# Reading the RidA Surface: A Binder Study Guide

## The target surface

The target is a RidA family protein from Streptomyces. The surface covered by the binder is built mostly from helices and loops. Small nonpolar residues (alanine, valine, glycine, proline) form much of it. Among them sit two neighbouring histidines, two acidic glutamates and, to one side, an arginine.

Target sequence: MTQKITRINPEHLHKTPGYHHITVVEAGRTAHLAGQCPLDRNGDLVGAGSLEKQIDQVVANAVTALAAVGAGPHHVVRSVIYVVSDQRELLAAAWRRLTESELGPAFTTASTLLGVAQLGFPGQLVEVDLTAALPD

The binder is an 81-residue miniprotein.

Starting binder sequence: GEILDNVSKEELRKLLEEAREEFKFRAVLVPPGLDPEHPYMVDIWEIGKGSEWFEYNMSKEVAEKLLEVLKEFPEFKVWVR

Modelled complex:
């Protein structure tokens, strides 16, 4: 690994639940992933009506996408999580399931969690947008 | 990650014993990589504390040995992709 990733939480900013306020990446190659959606290989929604099943499919898809460029969840330096909900409880549940999944290390760097009115695919409840610092 | 070549099951067992001591709630992810000689990248970390981890790159043969030895460590949560 030739690229150093540094996580920083300044004392004057609030304590975080696992992510870091700042992630600094030394120069190197960066992969910008398209938002990962809960679709299978054929483009069909997996887990209709179930946030948990959709999260699990997004996790699998994200790991697959990272692996295609030789990266894993620990190489993720920025994430954005979109959940179709106006209920904080569902956002917290999504955060918990994502951070406890095989993709969990991705959410230890800079991260944003949003409730949104809709996402792009019919029935879609979750999307995860990732940026990774690539190993050499 | 650290390249593991020509390692025995005994060496892999020792590696997993070290991870057992280092991490309280252990997870292992075995995704494919791009190096044709070391196509598997193996990460080991503590669930919920993924900012520190061990990472190895290995051949299919070594990855298969690791998965066999992991059967001796049933407390590890293992994902294979």
């Amino acid at each position: 690994m030739t690229q150093k990733i540094t996580r920083i939480n300044p004392e004057h900013l609030h304590k975080t639940p696992g992510y870091h306020h700042i992630t600094v990446v030394e120069a190197g190659r960066t992969a910008h992933l398209a938002g990962q959606c809960p679709l299978d290989r054929n483009g069909d929604l997996v887990g209709a009506g179930s946030l948990e099943k959709q999260i699990d499919q997004v996790v699998a898809n994200a790991v697959t996408a990272l692996a295609a460029v030789g990266a894993g969840p620990h190489h993720v330096v920025r994430s954005v999580i979109y959940v179709v909900s106006d209920q904080r409880e569902l956002l917290a549940a999504a955060w918990r399931r994502l951070t406890e999944s095989e993709l969990g290390p991705a959410f230890t760097t800079a991260s944003t969690l949003l409730g949104v009115a809709q996402l792009g695919f019919p029935g879609q409840l979750v999307e995860v947008d990732l940026t990774a610092a690539l190993p050499d | 990650g650290e390249i593991l070549d020509n390692v025995s099951k005994e060496e892999l067992r020792k590696l997993l014993e070290e991870a057992r001591e280092e991490f309280k709630f252990r997870a292992v992810l075995v995704p494919p990589g791009l190096d044709p000689e070391h196509p598997y990248m193996v990460d080991i970390w503590e669930i919920g504390k993924g900012s520190e981890w061990f990472e190895y790159n290995m051949s299919k043969e070594v990855a298969e040995k690791l998965l066999e030895v992991l059967k001796e460590f049933p407390e590890f949560k293992v994902w294979v992709r």

At the start, the binder's Leu29 rests on the target's Val63, Pro73 and Glu102, and its Arg81 forms a salt bridge with Glu102. Binder residues Asp43, Trp45 and Trp53 gather around the target's His74.

Each variant below is compared with the template, meaning the best design so far, and replaces it only if it is predicted to bind better. All structures and binding effects here come from computation; none has been measured.

## Strands 2 to 4, facing His74 and Glu102

Indicate whether L29R/D43I/I47V raises, lowers, or preserves binding to the target. In the template, Leu29 (strand 2) lies against the target's Val63, Pro73 and Glu102. Asp43 (strand 3) hydrogen-bonds to His74, and Ile47, in a loop, touches Glu100.

Result: Lowers it, by a large predicted margin, so the template stays. The model cannot place this variant reliably, leaving no new contacts to read. One possible reason is that Arg29 puts a charge where a nonpolar side chain met Val63 and Pro73, but three edits came together and none can be singled out.

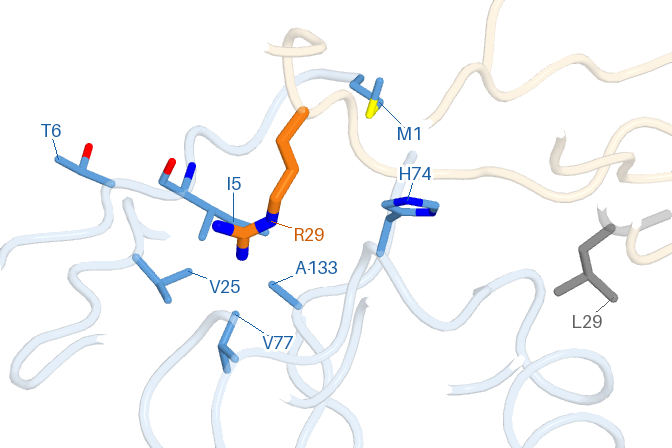
L29R laid onto the earlier design's pose, with the old side chain gray, the new one orange and target residues, including His74 and Val77, blue. Dashes in these pictures mark polar contacts in a single prediction; some don't hold up in repeat predictions, and the text doesn't count them.

Explain what E55S does to the binding of the binder. Glu55, on strand 4, makes only marginal contact with the target's Met1 and His75.

Result: It is predicted to impair binding, and the template is kept. No dependable pose emerges. Serine is shorter and uncharged, so it probably offers the nearby histidine less, though such slight starting contacts explain little.

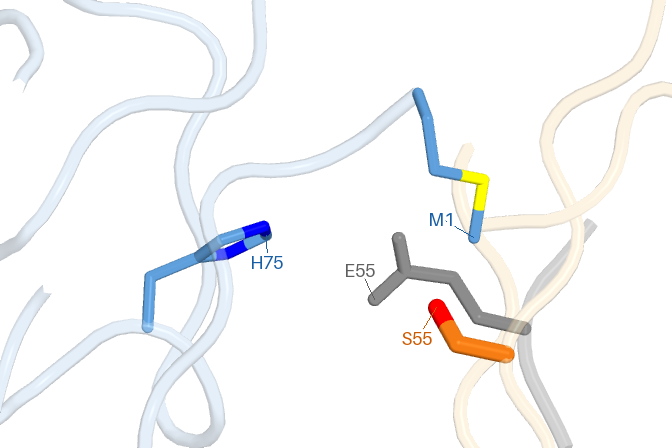
Close-up of E55S with the target's Met1 and His75.

If we swap in the L29Q variant, does the binder hold onto the target any differently? Here Leu29, still touching Val63, Pro73 and Glu102, is edited alone.

Result: Yes, it loses hold, and the predicted drop is large. The template is unchanged. The variant has no trustworthy pose, but glutamine is close to leucine in size, so polarity is the likely problem beside Val63 and Pro73.

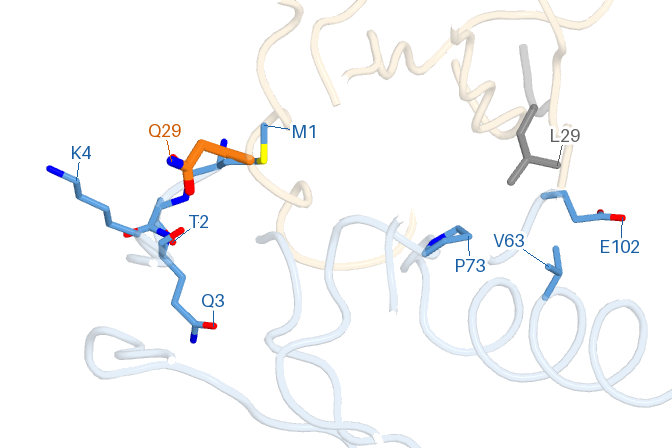
L29Q laid onto the earlier design's pose, near the target's Val63, Pro73 and Glu102.

Indicate whether D43T raises, lowers, or preserves binding to the target. Asp43 both hydrogen-bonds to and packs against the target's His74.

Result: Raises it, according to the prediction, and D43T joins the template. Thr43 still packs against His74 but loses the hydrogen bond. Glu55 now makes one to His74 instead, and Met41 reaches the same histidine while Trp45 leaves it. The gain plausibly comes from Glu55 taking over the polar contact while Thr43 keeps the packing.

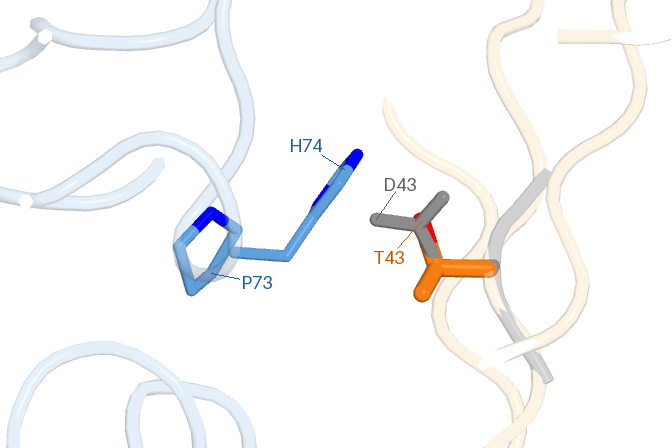
Close-up of D43T with the target's Pro73 and His74.

## From strand 2 to strand 5

Explain what P31A does to the binding of the binder. Pro31, on strand 2, only grazes the target's Val63.

Result: It is expected to enhance binding, and Ala31 is carried forward. Ala31 grazes Val63 just as lightly, and Met41 gives up its contact with His74. The contacts therefore don't explain the improvement.

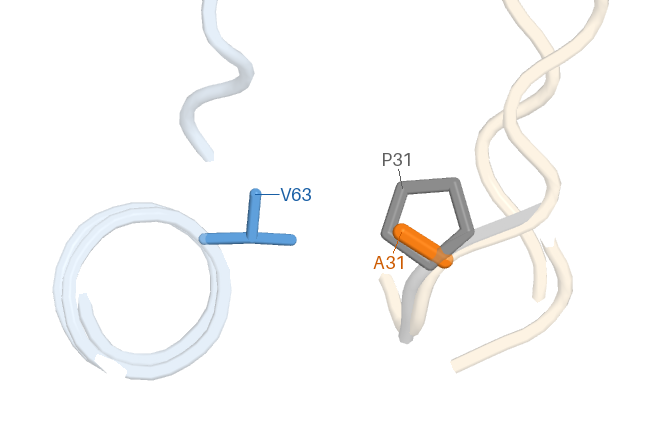
Close-up of P31A with the target's Val63.

If we swap in the L34Q/W79Y/R81Q variant, does the binder hold onto the target any differently? Leu34 lies on the target's Val69 and Gly70. Trp79 packs against Ser101 and Glu102 and hydrogen-bonds to Glu102. Arg81 touches Ala60 and Val63 and forms the salt bridge with Glu102.

Result: Yes, it holds on far less well in the prediction, and the template stands. No pose is reliable enough to show new contacts. Gln81 has no charge to pair with Glu102, a likely cost, but the three edits cannot be separated.

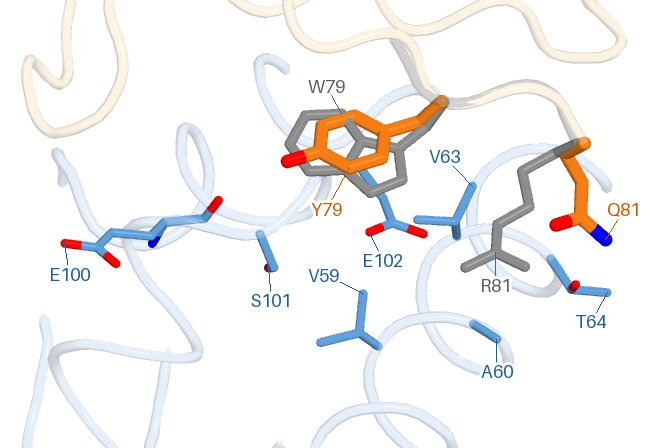
R81Q and W79Y laid onto the earlier design's pose, near the target's Ala60, Val63, Ser101 and Glu102.

Indicate whether K77S raises, lowers, or preserves binding to the target. Lys77, on strand 5, makes a faint contact with the target's Glu100.

Result: Preserves it, as modelled, and the template keeps Lys77. Ser77 has no lasting contact with the target. The original touch was probably too slight to matter, despite the opposite charges.

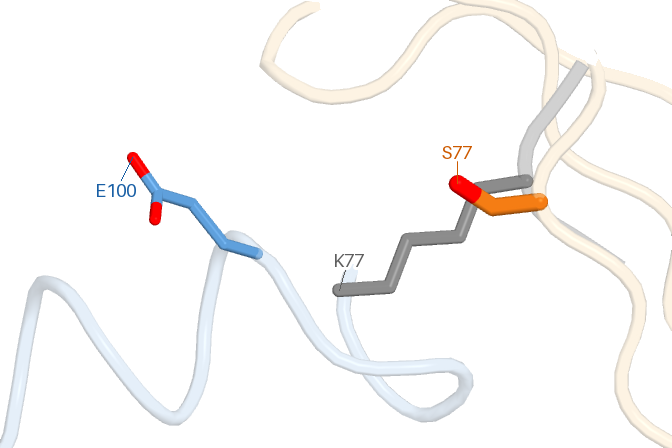
Close-up of K77S with the target's Glu100.

## The loop by Arg7 and the strands beside it

Explain what S51Y does to the binding of the binder. Ser51 sits in a loop, against the target's Arg7.

Result: It should leave binding about unchanged, so the edit is not kept. Tyr51 holds Arg7 and adds Thr108, while Met41 loses His75. The larger side chain's extra reach may simply be offset by that loss.

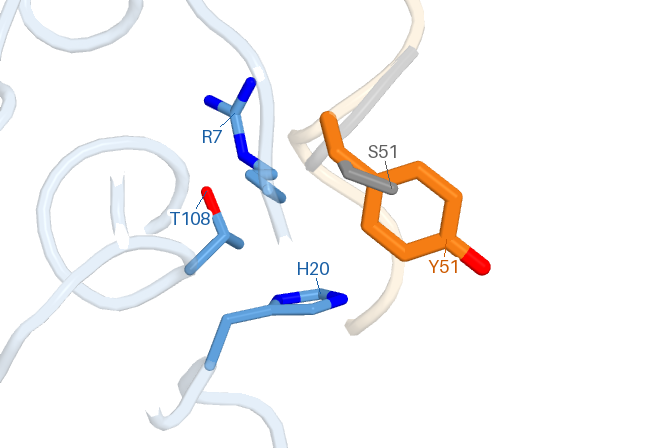
Close-up of S51Y with the target's Arg7, His20 and Thr108.

If we swap in the L29E/R81H variant, does the binder hold onto the target any differently? In the current template Leu29 packs against Pro73 and Glu102, while Arg81 touches Ala60 and Val63 and pairs with Glu102.

Result: Yes, much of its hold is predicted to go, and the template remains. The pose is too uncertain to read. Glu29 would bring negative charge towards the target's own Glu102, a probable penalty, though R81H may contribute as well.

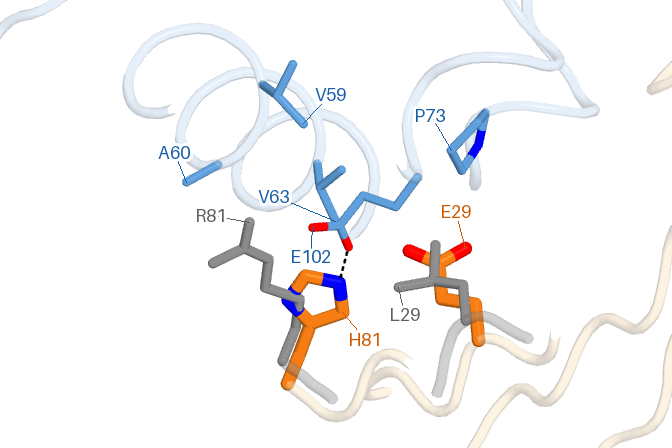
Close-up of R81H and L29E with the target's Ala60, Val63, Pro73 and Glu102.

Indicate whether L29V/K77N raises, lowers, or preserves binding to the target. Leu29 contacts Pro73 and Glu102; Lys77 barely meets Glu100.

Result: Lowers it, with a large predicted loss, and neither edit is kept. The model settles on no clear pose. Valine is nonpolar but smaller than leucine, so it may fill the site less well. K77S alone made little difference, which points towards position 29 without proving it, since K77N was not tried alone.

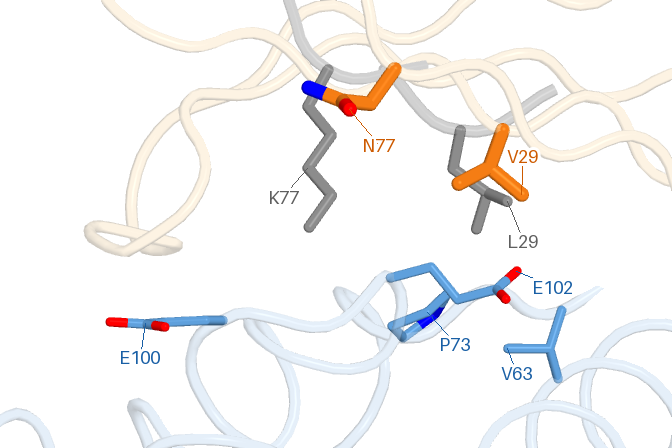
Close-up of L29V and K77N with the target's Val63, Pro73, Glu100 and Glu102.

Explain what K49W does to the binding of the binder. Lys49, a loop residue, lightly touches the target's Thr108.

Result: It is computed to impair binding, so Lys49 stays. Trp49 touches Thr108 just as lightly. The contacts give no reason for the loss.

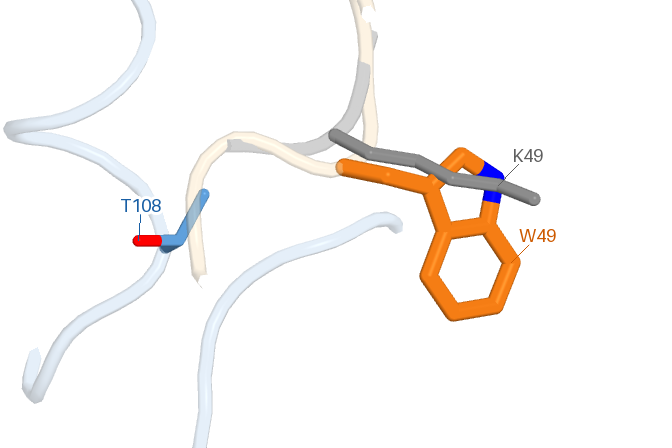
Close-up of K49W with the target's Thr108.

If we swap in the M41N/E55N variant, does the binder hold onto the target any differently? Met41, on strand 3, packs against the target's Ala71 and His75, and Glu55 hydrogen-bonds to His74.

Result: Yes, it grips far less well by prediction, and the template is untouched. No confident placement is available. Asparagine is more polar than methionine and, unlike glutamate, carries no charge, so either edit could hurt; the pair does not say which.

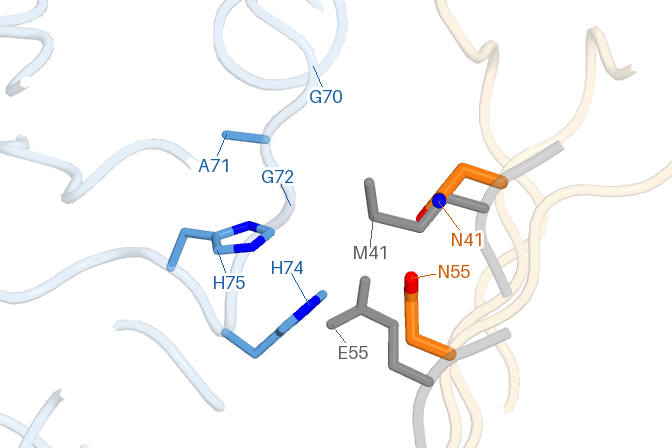
Close-up of M41N and E55N with the target's Ala71, His74 and His75.

Indicate whether S51D/W53L raises, lowers, or preserves binding to the target. Ser51 rests on Arg7, and Trp53, in the same loop, on His74.

Result: Raises it, the model predicts, and both edits enter the template. Asp51 touches Arg7 and Thr108; Leu53 touches His74 and Pro105. Asp51 brings a negative charge near positive Arg7, which may help, but the credit is shared between the two edits.

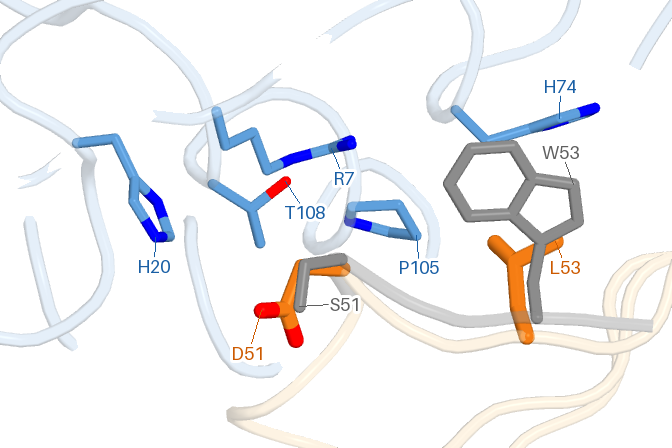
Close-up of S51D and W53L with the target's Arg7, His74, Pro105 and Thr108.

## Strand 2 and the binder's second helix

Explain what P32S does to the binding of the binder. Pro32, on strand 2, packs against the target's Ala67.

Result: It is predicted to impair binding, and Pro32 is retained. Ser32 only brushes Ala67. A smaller, more polar side chain probably suits this nonpolar neighbour less well.

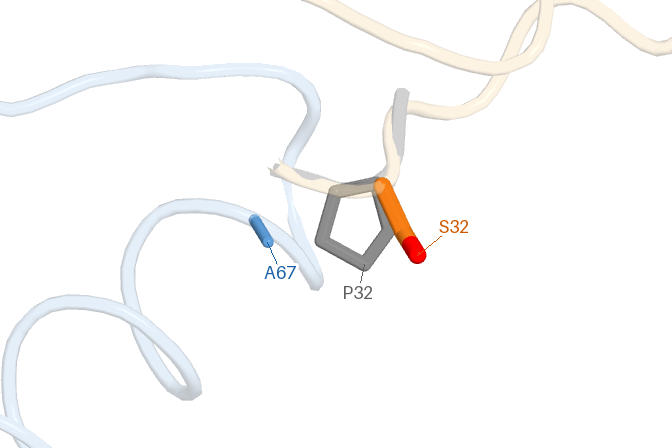
Close-up of P32S with the target's Ala67.

If we swap in the S59T/A63V variant, does the binder hold onto the target any differently? The binder's Ser59 (loop) and Ala63 (helix 2) have no steady contact with the target.

Result: Not really; predicted binding is about the same, and the template is unchanged. Thr59 and Val63 make no steady target contact either, which fits the small effect.

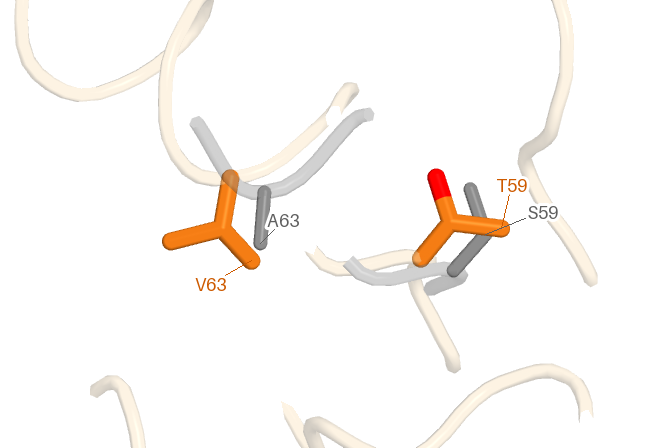
Close-up of S59T and A63V, with no target residue close enough to be drawn.

Indicate whether L29A raises, lowers, or preserves binding to the target. Leu29 packs against Pro73 and Glu102.

Result: Lowers it, in the model's estimate, and Leu29 stays. Ala29 merely grazes Glu102. Pro32 loses Ala67, Met41 loses His75, and Trp79 loses its hydrogen bond to Glu102. Alanine is probably too small to fill leucine's place.

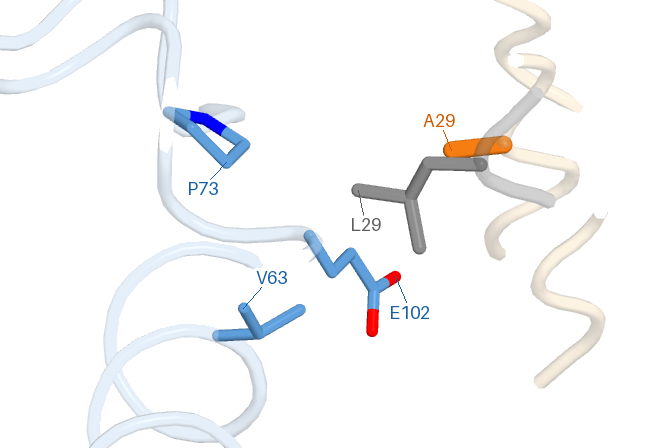
Close-up of L29A with the target's Val63, Pro73 and Glu102.

## The Pro105 side, the Glu102 side and strand 2

Explain what L53Q does to the binding of the binder. Leu53 packs against the target's His74 and Pro105.

Result: It is expected to impair binding, so Leu53 remains. Gln53 keeps His74 but loses Pro105, and Asp51 loses Thr108. Polar glutamine is likely a poorer partner than leucine for nonpolar proline.

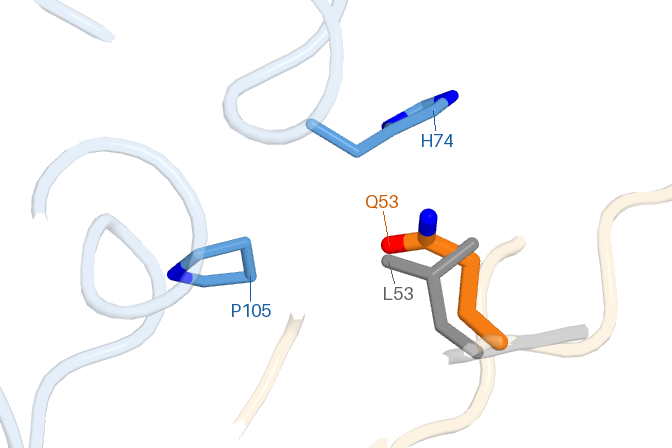
Close-up of L53Q with the target's His74 and Pro105.

If we swap in the R81E variant, does the binder hold onto the target any differently? Arg81 touches Ala60 and Val63 and forms the salt bridge with Glu102.

Result: Yes, it loses hold, with a large predicted drop, and the template keeps Arg81. Glu81 lies against Val63 and Glu102, placing two negative charges close together. Met41 also loses His75, and Trp79 its hydrogen bond to Glu102. Swapping attraction for repulsion is the likely cause.

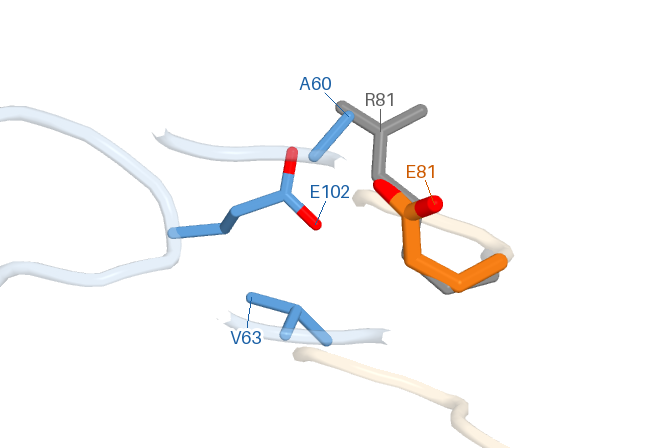
Close-up of R81E with the target's Ala60, Val63 and Glu102.

Indicate whether L15I/F23K/A31L raises, lowers, or preserves binding to the target. Leu15 and Phe23, on helix 1, have no steady target contact, and Ala31 only grazes Val63.

Result: Raises it, by prediction, and all three edits are carried forward. Leu31 now packs against Val63, while Ile15 and Lys23 still lack steady target contact. Pro32 gives up Ala67. A larger nonpolar side chain beside valine may help, but the three edits are not separated.

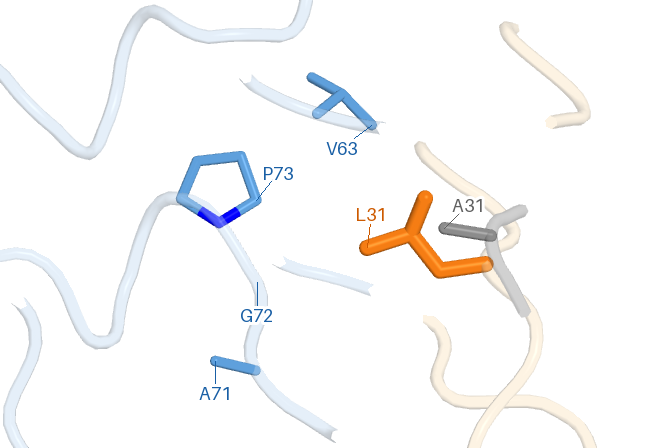
Close-up of A31L with the target's Val63, Ala71, Gly72 and Pro73.

## The complete interface

The last template is the best design overall, predicted to bind far better than the starting binder.

Final binder sequence: GEILDNVSKEELRKILEEAREEKKFRAVLVLPGLDPEHPYMVTIWEIGKGDELFEYNMSKEVAEKLLEVLKEFPEFKVWVR

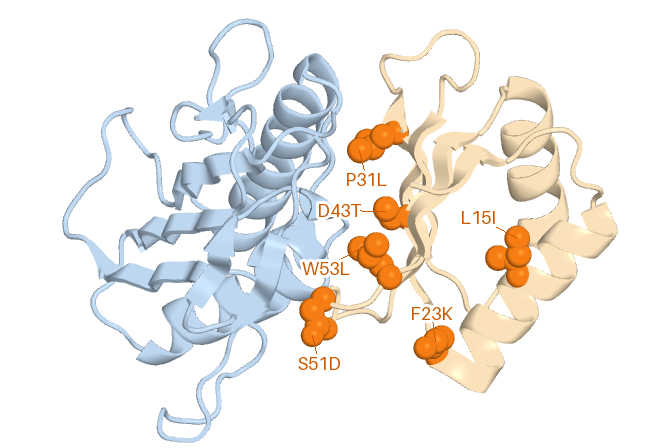
The whole final complex, target pale blue and binder pale orange, with the side chains that differ from the start shown as orange spheres.

## What this target wants from a binder

The predictions favor a nonpolar strand 2. Position 29 wants leucine, beside the target's Pro73 and Glu102: glutamine and alanine each did worse alone, and arginine, glutamate and valine did worse in combinations. At 31, alanine was favored over proline, and leucine arrived with a further gain shared with two other edits. Proline was favored over serine at 32.

Around His74, the predictions favor threonine over aspartate at 43 and glutamate at 55. Leucine at 53 outperformed glutamine, but its advantage over tryptophan is tied to the accompanying S51D. Position 51 tolerated tyrosine; aspartate is a reasonable choice near Arg7, though not proven alone.

Near Glu102, keep arginine at 81 and avoid a negative charge there. Leu34, Met41 and Trp79 are worth keeping too, although they were changed only alongside other residues. Avoid tryptophan at 49, even though the contacts don't say why.